The target is 6-carboxy-5,6,7,8-tetrahydropterin synthase from Cyanobacteriota.

Target sequence: MWIIYKEFSFEAAHQLPHHEGKCRRLHGHSFRGRVYVASDRLKTTGSETGMVMDFSVLKAHLDPLVKNHLDHYYLNDSLGLESPTSEAIAAWIFAKLEEAGVPGLHSVEVLETCTSAARYFSPRLSPLL

Starting minibinder: RNYAFSAEERAEMSDVGHAARVLIMAVYKHRTPRTFRRAAEIFLRGARDYDGEDARLFREVGETFLRFARGEAGFEQAMDEAMRSLNEVIAATQ

All structures and binding effects described here are computed predictions rather than measurements.

## Design 1: E12G

The starting binder is the first template, the best design so far on which replacements are made. E12G removes the side chain of its Glu12, a helix 1 residue with no lasting target contact.

Predicted binding stays about the same, so the template stands. Gly12 is just as uninvolved, and a new salt bridge between binder Arg21 and target Glu11 brings no evident benefit.

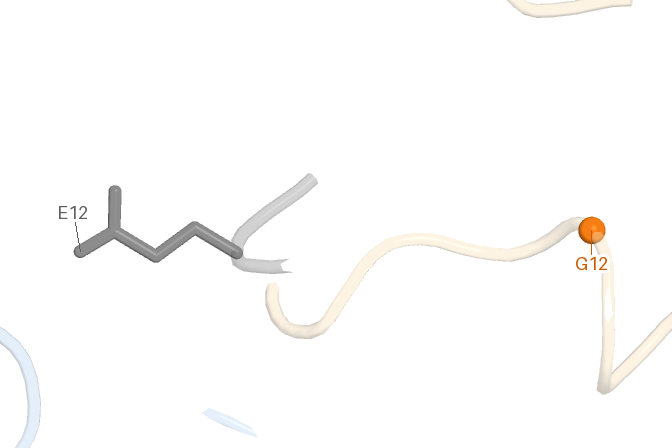
E12G with the old binder laid onto the new pose, old side chain in gray and replacement in orange; target residues, blue in close-ups, are too distant to appear here. Each close-up shows one of several predicted models, with close polar atoms joined by dashes; the description keeps to bonds found in a majority of the models.

## Design 2: M13L and F43L

Two binder residues become leucine: Met13, in a loop, and Phe43, in helix 3. Neither is in steady contact with the target.

The pair is predicted to boost binding greatly, and this design becomes the template. Leu13 stays off the target, Leu43 only grazes target Leu26, and binder Leu23 loses its contacts with target Ala13 and Tyr74. These contacts do not explain the gain. The leucines may help the binder's helices settle together, but neither can be credited alone.

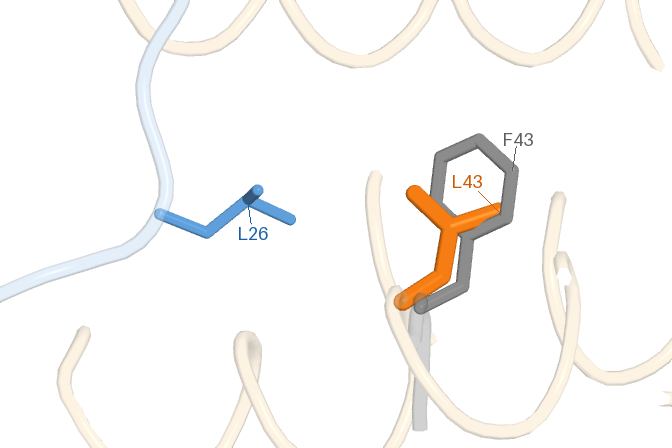
F43L beside target Leu26.

## Design 3: R10E and L43S

R10E reverses the charge of binder Arg10 in helix 1, which forms a salt bridge with target Glu11. L43S puts a small polar residue where binder Leu43 brushes target Leu26.

The predicted effect on binding is negligible, and neither replacement is kept. Glu10 rests against target Glu11 despite their like charges, while Ser43 still skims target Leu26. Binder Ala19 gains contact with that leucine, and binder Phe5 loses contact with target Glu11. The Arg10 salt bridge appears dispensable, at least in this combination.

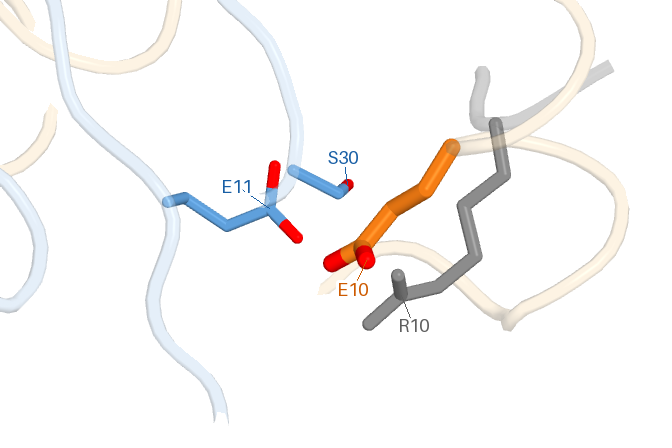
R10E with target Glu11 and Ser30.

## Design 4: D15Q

Binder Asp15, in helix 2, holds the target in two ways: a salt bridge with Lys22 and a backbone-to-backbone hydrogen bond with Gly28. D15Q makes the side chain longer and neutral.

Modelled binding is essentially unchanged, so Asp15 stays. Gln15 trades the salt bridge for contact with target His27 and keeps the backbone bond, while binder Ala19 picks up target Leu26. The backbone may matter more here than the charge.

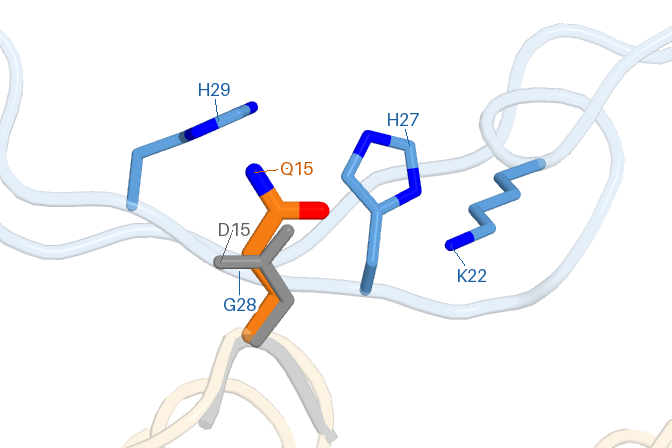
D15Q among target Lys22, His27, Gly28 and His29.

## Design 5: I42R

In helix 3, binder Ile42 nestles against target Leu26 and Tyr74. I42R exchanges this branched hydrophobic side chain for a long, positively charged one.

The replacement is predicted to diminish binding and is dropped. Arg42 still meets target Tyr74 and adds a salt bridge with target Asp77, but it loses target Leu26. A likely reason is that an ion pair, which must compete with water, cannot repay the loss of snug hydrophobic contact.

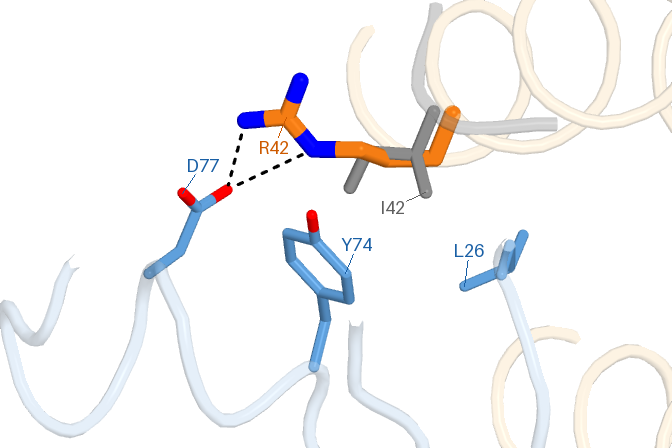
I42R with target Leu26, Tyr74 and Asp77.

## Design 6: D15Y

D15Y puts a large aromatic ring in place of binder Asp15, the partner of target Lys22 and Gly28.

Binding is predicted to hold level, and the template is unchanged. Tyr15 gives up the salt bridge, leans on target His29 and preserves the backbone bond to target Gly28. The site seems to have room for bulk without rewarding it.

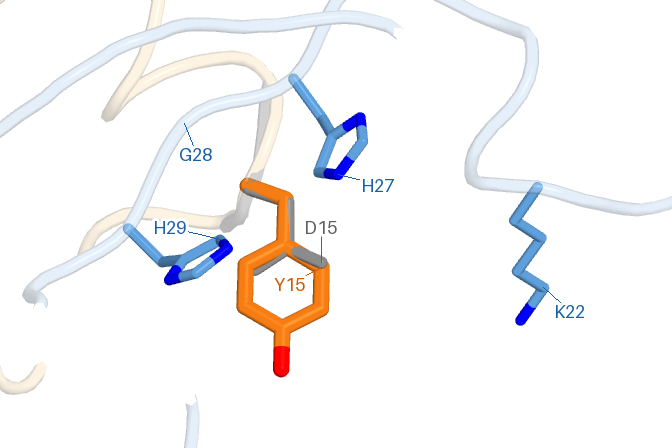
D15Y near target Lys22, His27, Gly28 and His29.

## Design 7: D15S

D15S shrinks the same binder aspartate to serine, leaving a hydroxyl in place of the carboxylate that pairs with target Lys22.

Predicted binding hardly moves, and serine is not adopted. Ser15 retains only the backbone bond to target Gly28. Elsewhere, binder Ala19 gains contact with target Leu26, and binder His18 loses its hydrogen bond to target Glu11. A contact made through the main chain would explain why such different side chains serve equally well.

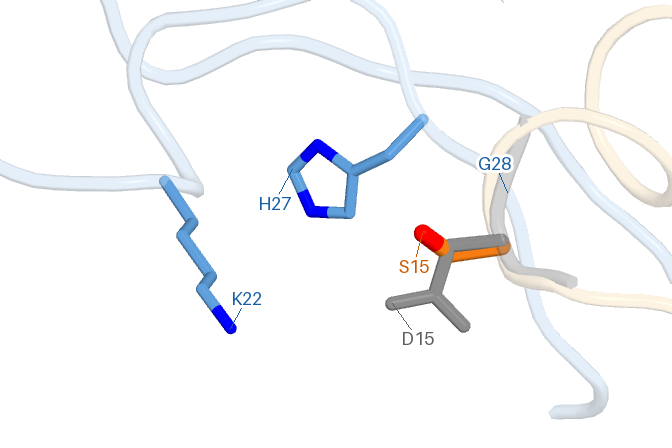
D15S alongside target Lys22, His27 and Gly28.

## Design 8: V22T and R38E

Binder Val22, in helix 2, sits among target Glu11, Ala12, Ala13, His72 and Tyr73, and V22T swaps one of its methyl groups for a hydroxyl. R38E reverses the charge of binder Arg38 in helix 3, the salt bridge partner of target Asp77.

Together they leave computed binding about where it was, and neither carries forward. Thr22 keeps all of valine's neighbours except target Glu11, which binder Phe5 also loses. Glu38 makes no persistent target contact. Threonine probably fits because it shares valine's shape, and the bridge to Asp77 looks nonessential.

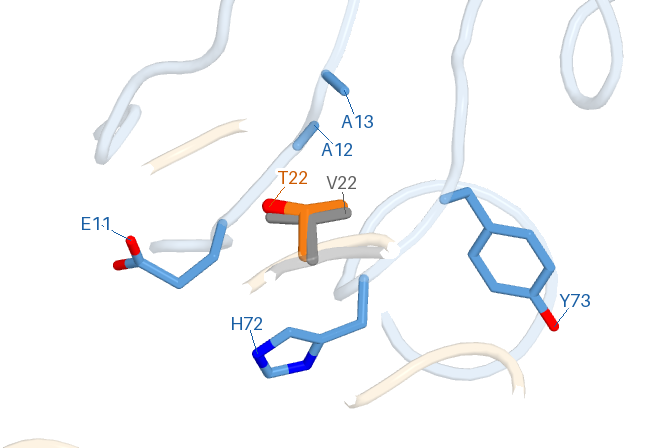
V22T with target Glu11, Ala12, Ala13, His72 and Tyr73.

## Design 9: V22T and R45Y

The same replacement of the closely surrounded Val22 now comes with R45Y. Binder Arg45, in helix 3, has no regular partner on the target.

This combination is also neutral for predicted binding, so the template remains. Thr22 behaves as before, and Tyr45 does not engage the target. Binder Ala19 gains contact with target Leu26, and binder Arg21 hydrogen bonds to target His72. Meanwhile, binder Phe5 parts from target Glu11, and binder Asp49 loses its salt bridge with target Arg24. These gains and losses may offset one another.

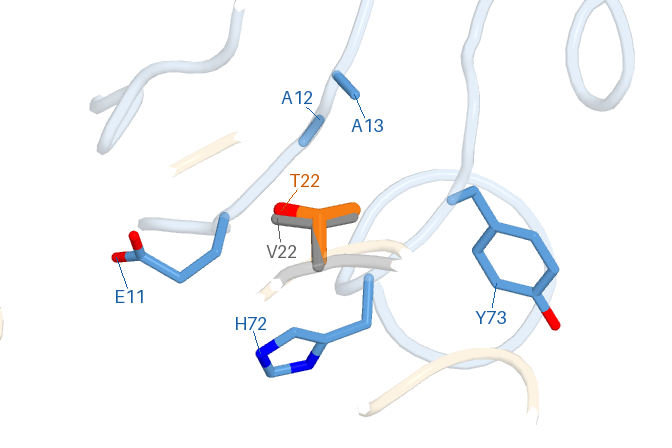
V22T amid target Glu11, Ala12, Ala13, His72 and Tyr73.

## Design 10: A19L and D49I

A19L enlarges binder Ala19, a helix 2 residue lying against target His27. D49I removes the charge of binder Asp49 in helix 3, which forms a salt bridge with target Arg24 and meets target Arg25 through both close contact and a backbone hydrogen bond.

The pair is predicted to diminish binding severely and is discarded. The binder can no longer be placed reliably on the target, so its new contacts are unknown. Leucine may be too large for alanine's space, and isoleucine cannot pair with an arginine's charge. Either replacement, or both, could be responsible.

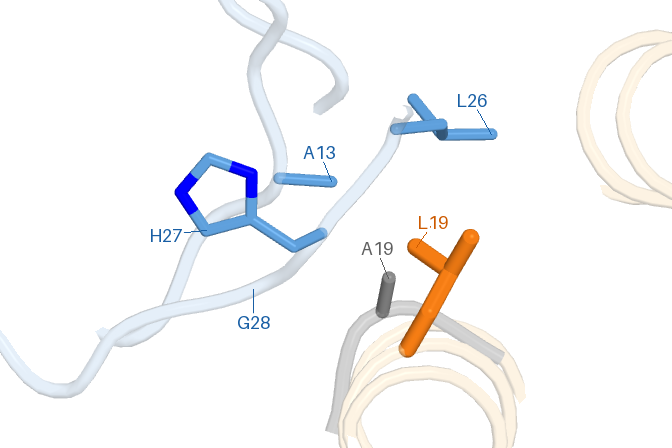
A19L with target Ala13, Leu26, His27 and Gly28.

## Design 11: D15E

D15E lengthens binder Asp15 by one carbon while keeping the negative charge that pairs with target Lys22.

No appreciable change in binding is predicted, and aspartate stays. Glu15 loses the salt bridge, lies along target His27 and His29, and keeps the backbone bond to target Gly28. Binder Ala19 gains target Leu26, while binder His18 loses target His29. That backbone bond survives in all the variants at this position, which probably accounts for their similar results.

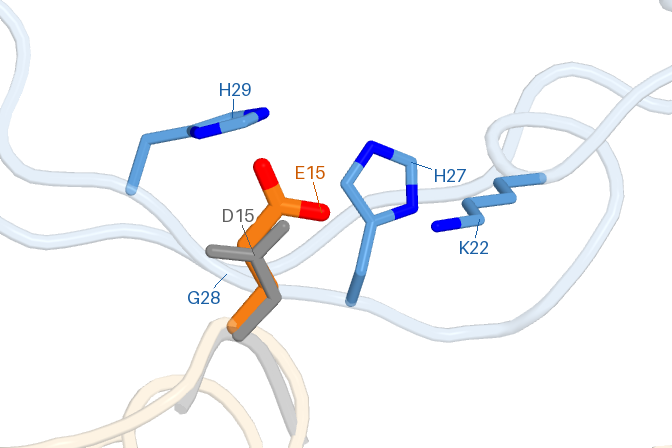
D15E next to target Lys22, His27, Gly28 and His29.

## Design 12: A26L

Binder Ala26, in helix 2, only just reaches target His72. A26L extends a larger hydrophobic side chain from this spot.

The replacement is predicted to boost binding, and the design becomes the template. The binder's new Leu26 settles against target Tyr73. With no other replacement involved, the gain belongs to this one. Leucine likely fills space that alanine leaves open and shields part of the aromatic ring from water.

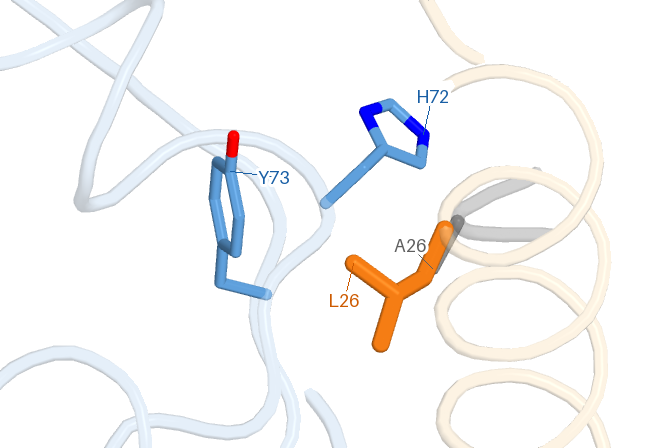
A26L with target His72 and Tyr73.

## Design 13: I42V

I42V trims one carbon from binder Ile42, which contacts target Leu26 and Tyr74.

Expected binding is much the same, and the template keeps isoleucine. Val42 reaches both target residues. Set beside I42R, this suggests that hydrophobic contact with both partners matters more than the exact size of the side chain.

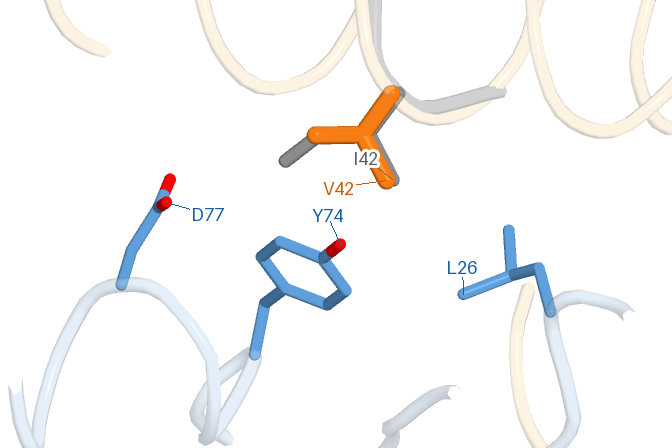
I42V near target Leu26, Tyr74 and Asp77.

## Design 14: H18R and H30Y

Two histidines in binder helix 2 are replaced. His18 hydrogen bonds to target Glu11 and touches target Gly28 and His29, while His30 hydrogen bonds to target Tyr73.

The prediction is for similar binding, so both histidines stay. Arg18 forms a salt bridge with target Glu11, keeps target Gly28 and hydrogen bonds to target Ser30. Tyr30 both bonds to and rests on target Tyr73. Binder Lys29 exchanges its hydrogen bond to the target's Asp71 backbone for bonds to the Lys67 backbone and Tyr73. Binder Arg10 loses its bridge to target Glu11, so the polar contacts may simply be redistributed.

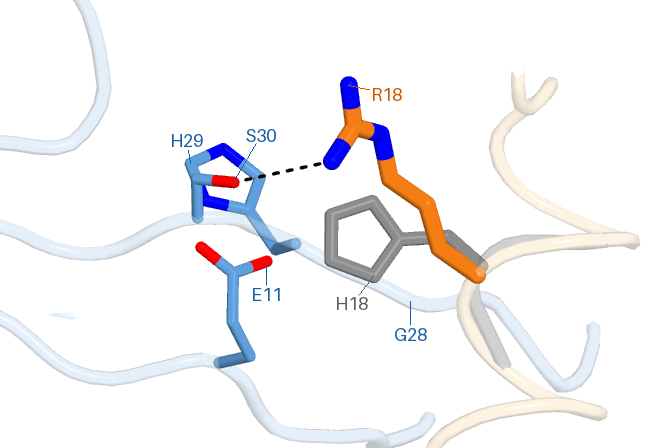
H18R with target Glu11, Gly28, His29 and Ser30.

## Design 15: L43M

Binder Leu43 makes only glancing contact with target Leu26. L43M substitutes a more flexible hydrophobic side chain of similar size.

Predicted binding holds steady, and leucine is retained. Met43 touches target Leu26 just as lightly, consistent with a position at the margin of the interface.

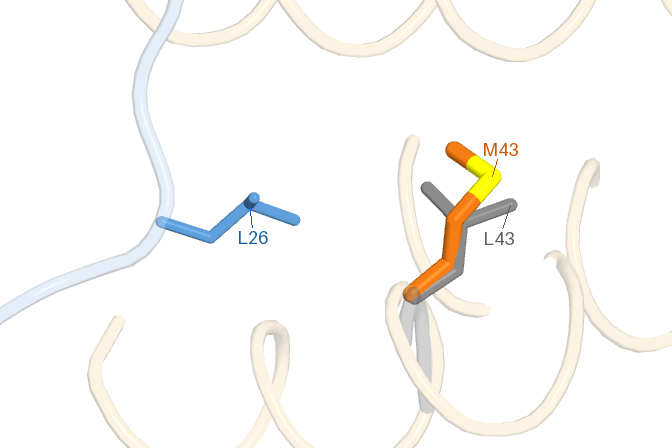
L43M beside target Leu26.

## Design 16: T35V

Binder Thr35, in helix 3, has no sustained contact with the target. T35V turns its hydroxyl into a methyl group.

This makes little difference to modelled binding and is not kept. Val35 also stays clear of the target, which is probably why its polarity matters so little.

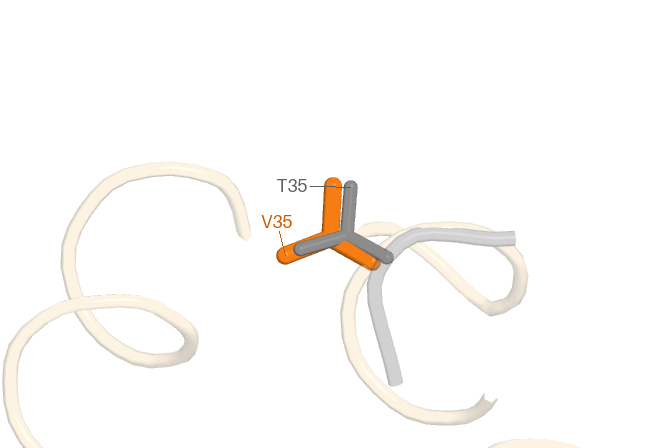
T35V, with no target residue near enough to be drawn.

## What this target wants from a binder

The best design overall is design 12, which carries M13L, F43L and A26L and is predicted to bind far better than the starting binder.

Final sequence: RNYAFSAEERAELSDVGHAARVLIMLVYKHRTPRTFRRAAEILLRGARDYDGEDARLFREVGETFLRFARGEAGFEQAMDEAMRSLNEVIAATQ

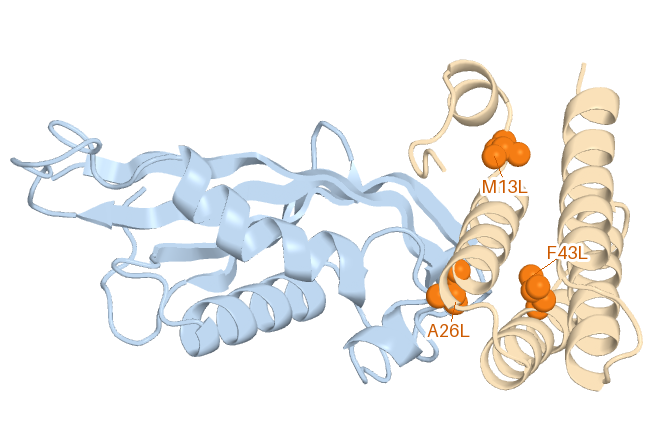
The final complex, with the target in pale blue, the binder in pale orange and side chains that differ from the start as orange spheres.

Binder helix 2 carries much of the modelled interface. The predictions favor a compact branched residue at position 22, against target Ala12, Ala13, His72 and Tyr73, and leucine over alanine at position 26, against target Tyr73. Binder Phe5 and Met25 add contact with target His72, and the small binder Ala19 lies against target His27. Around them, binder His18, Lys29 and His30 supply hydrogen bonds to target Glu11, Asp71 and Tyr73, respectively. Position 15 bonds to target Gly28 through its backbone and accepts every side chain tried.

A second patch centres on target Leu26. Here the predictions favor isoleucine or valine at binder position 42, with binder Tyr50 and Phe58 also meeting that leucine and binder Asp49 engaging target Arg24 and Arg25. They also favor leucines at binder positions 13 and 43 over the starting pair, although these hardly contact the target.

The replacements to avoid are arginine at position 42 and the combination of A19L with D49I. The salt bridges from binder positions 10, 15 and 38 can each be lost with little predicted cost in the designs tried. On the whole, the predictions favor well-fitted hydrophobic contact with target Leu26 and Tyr73 over additional charge pairs.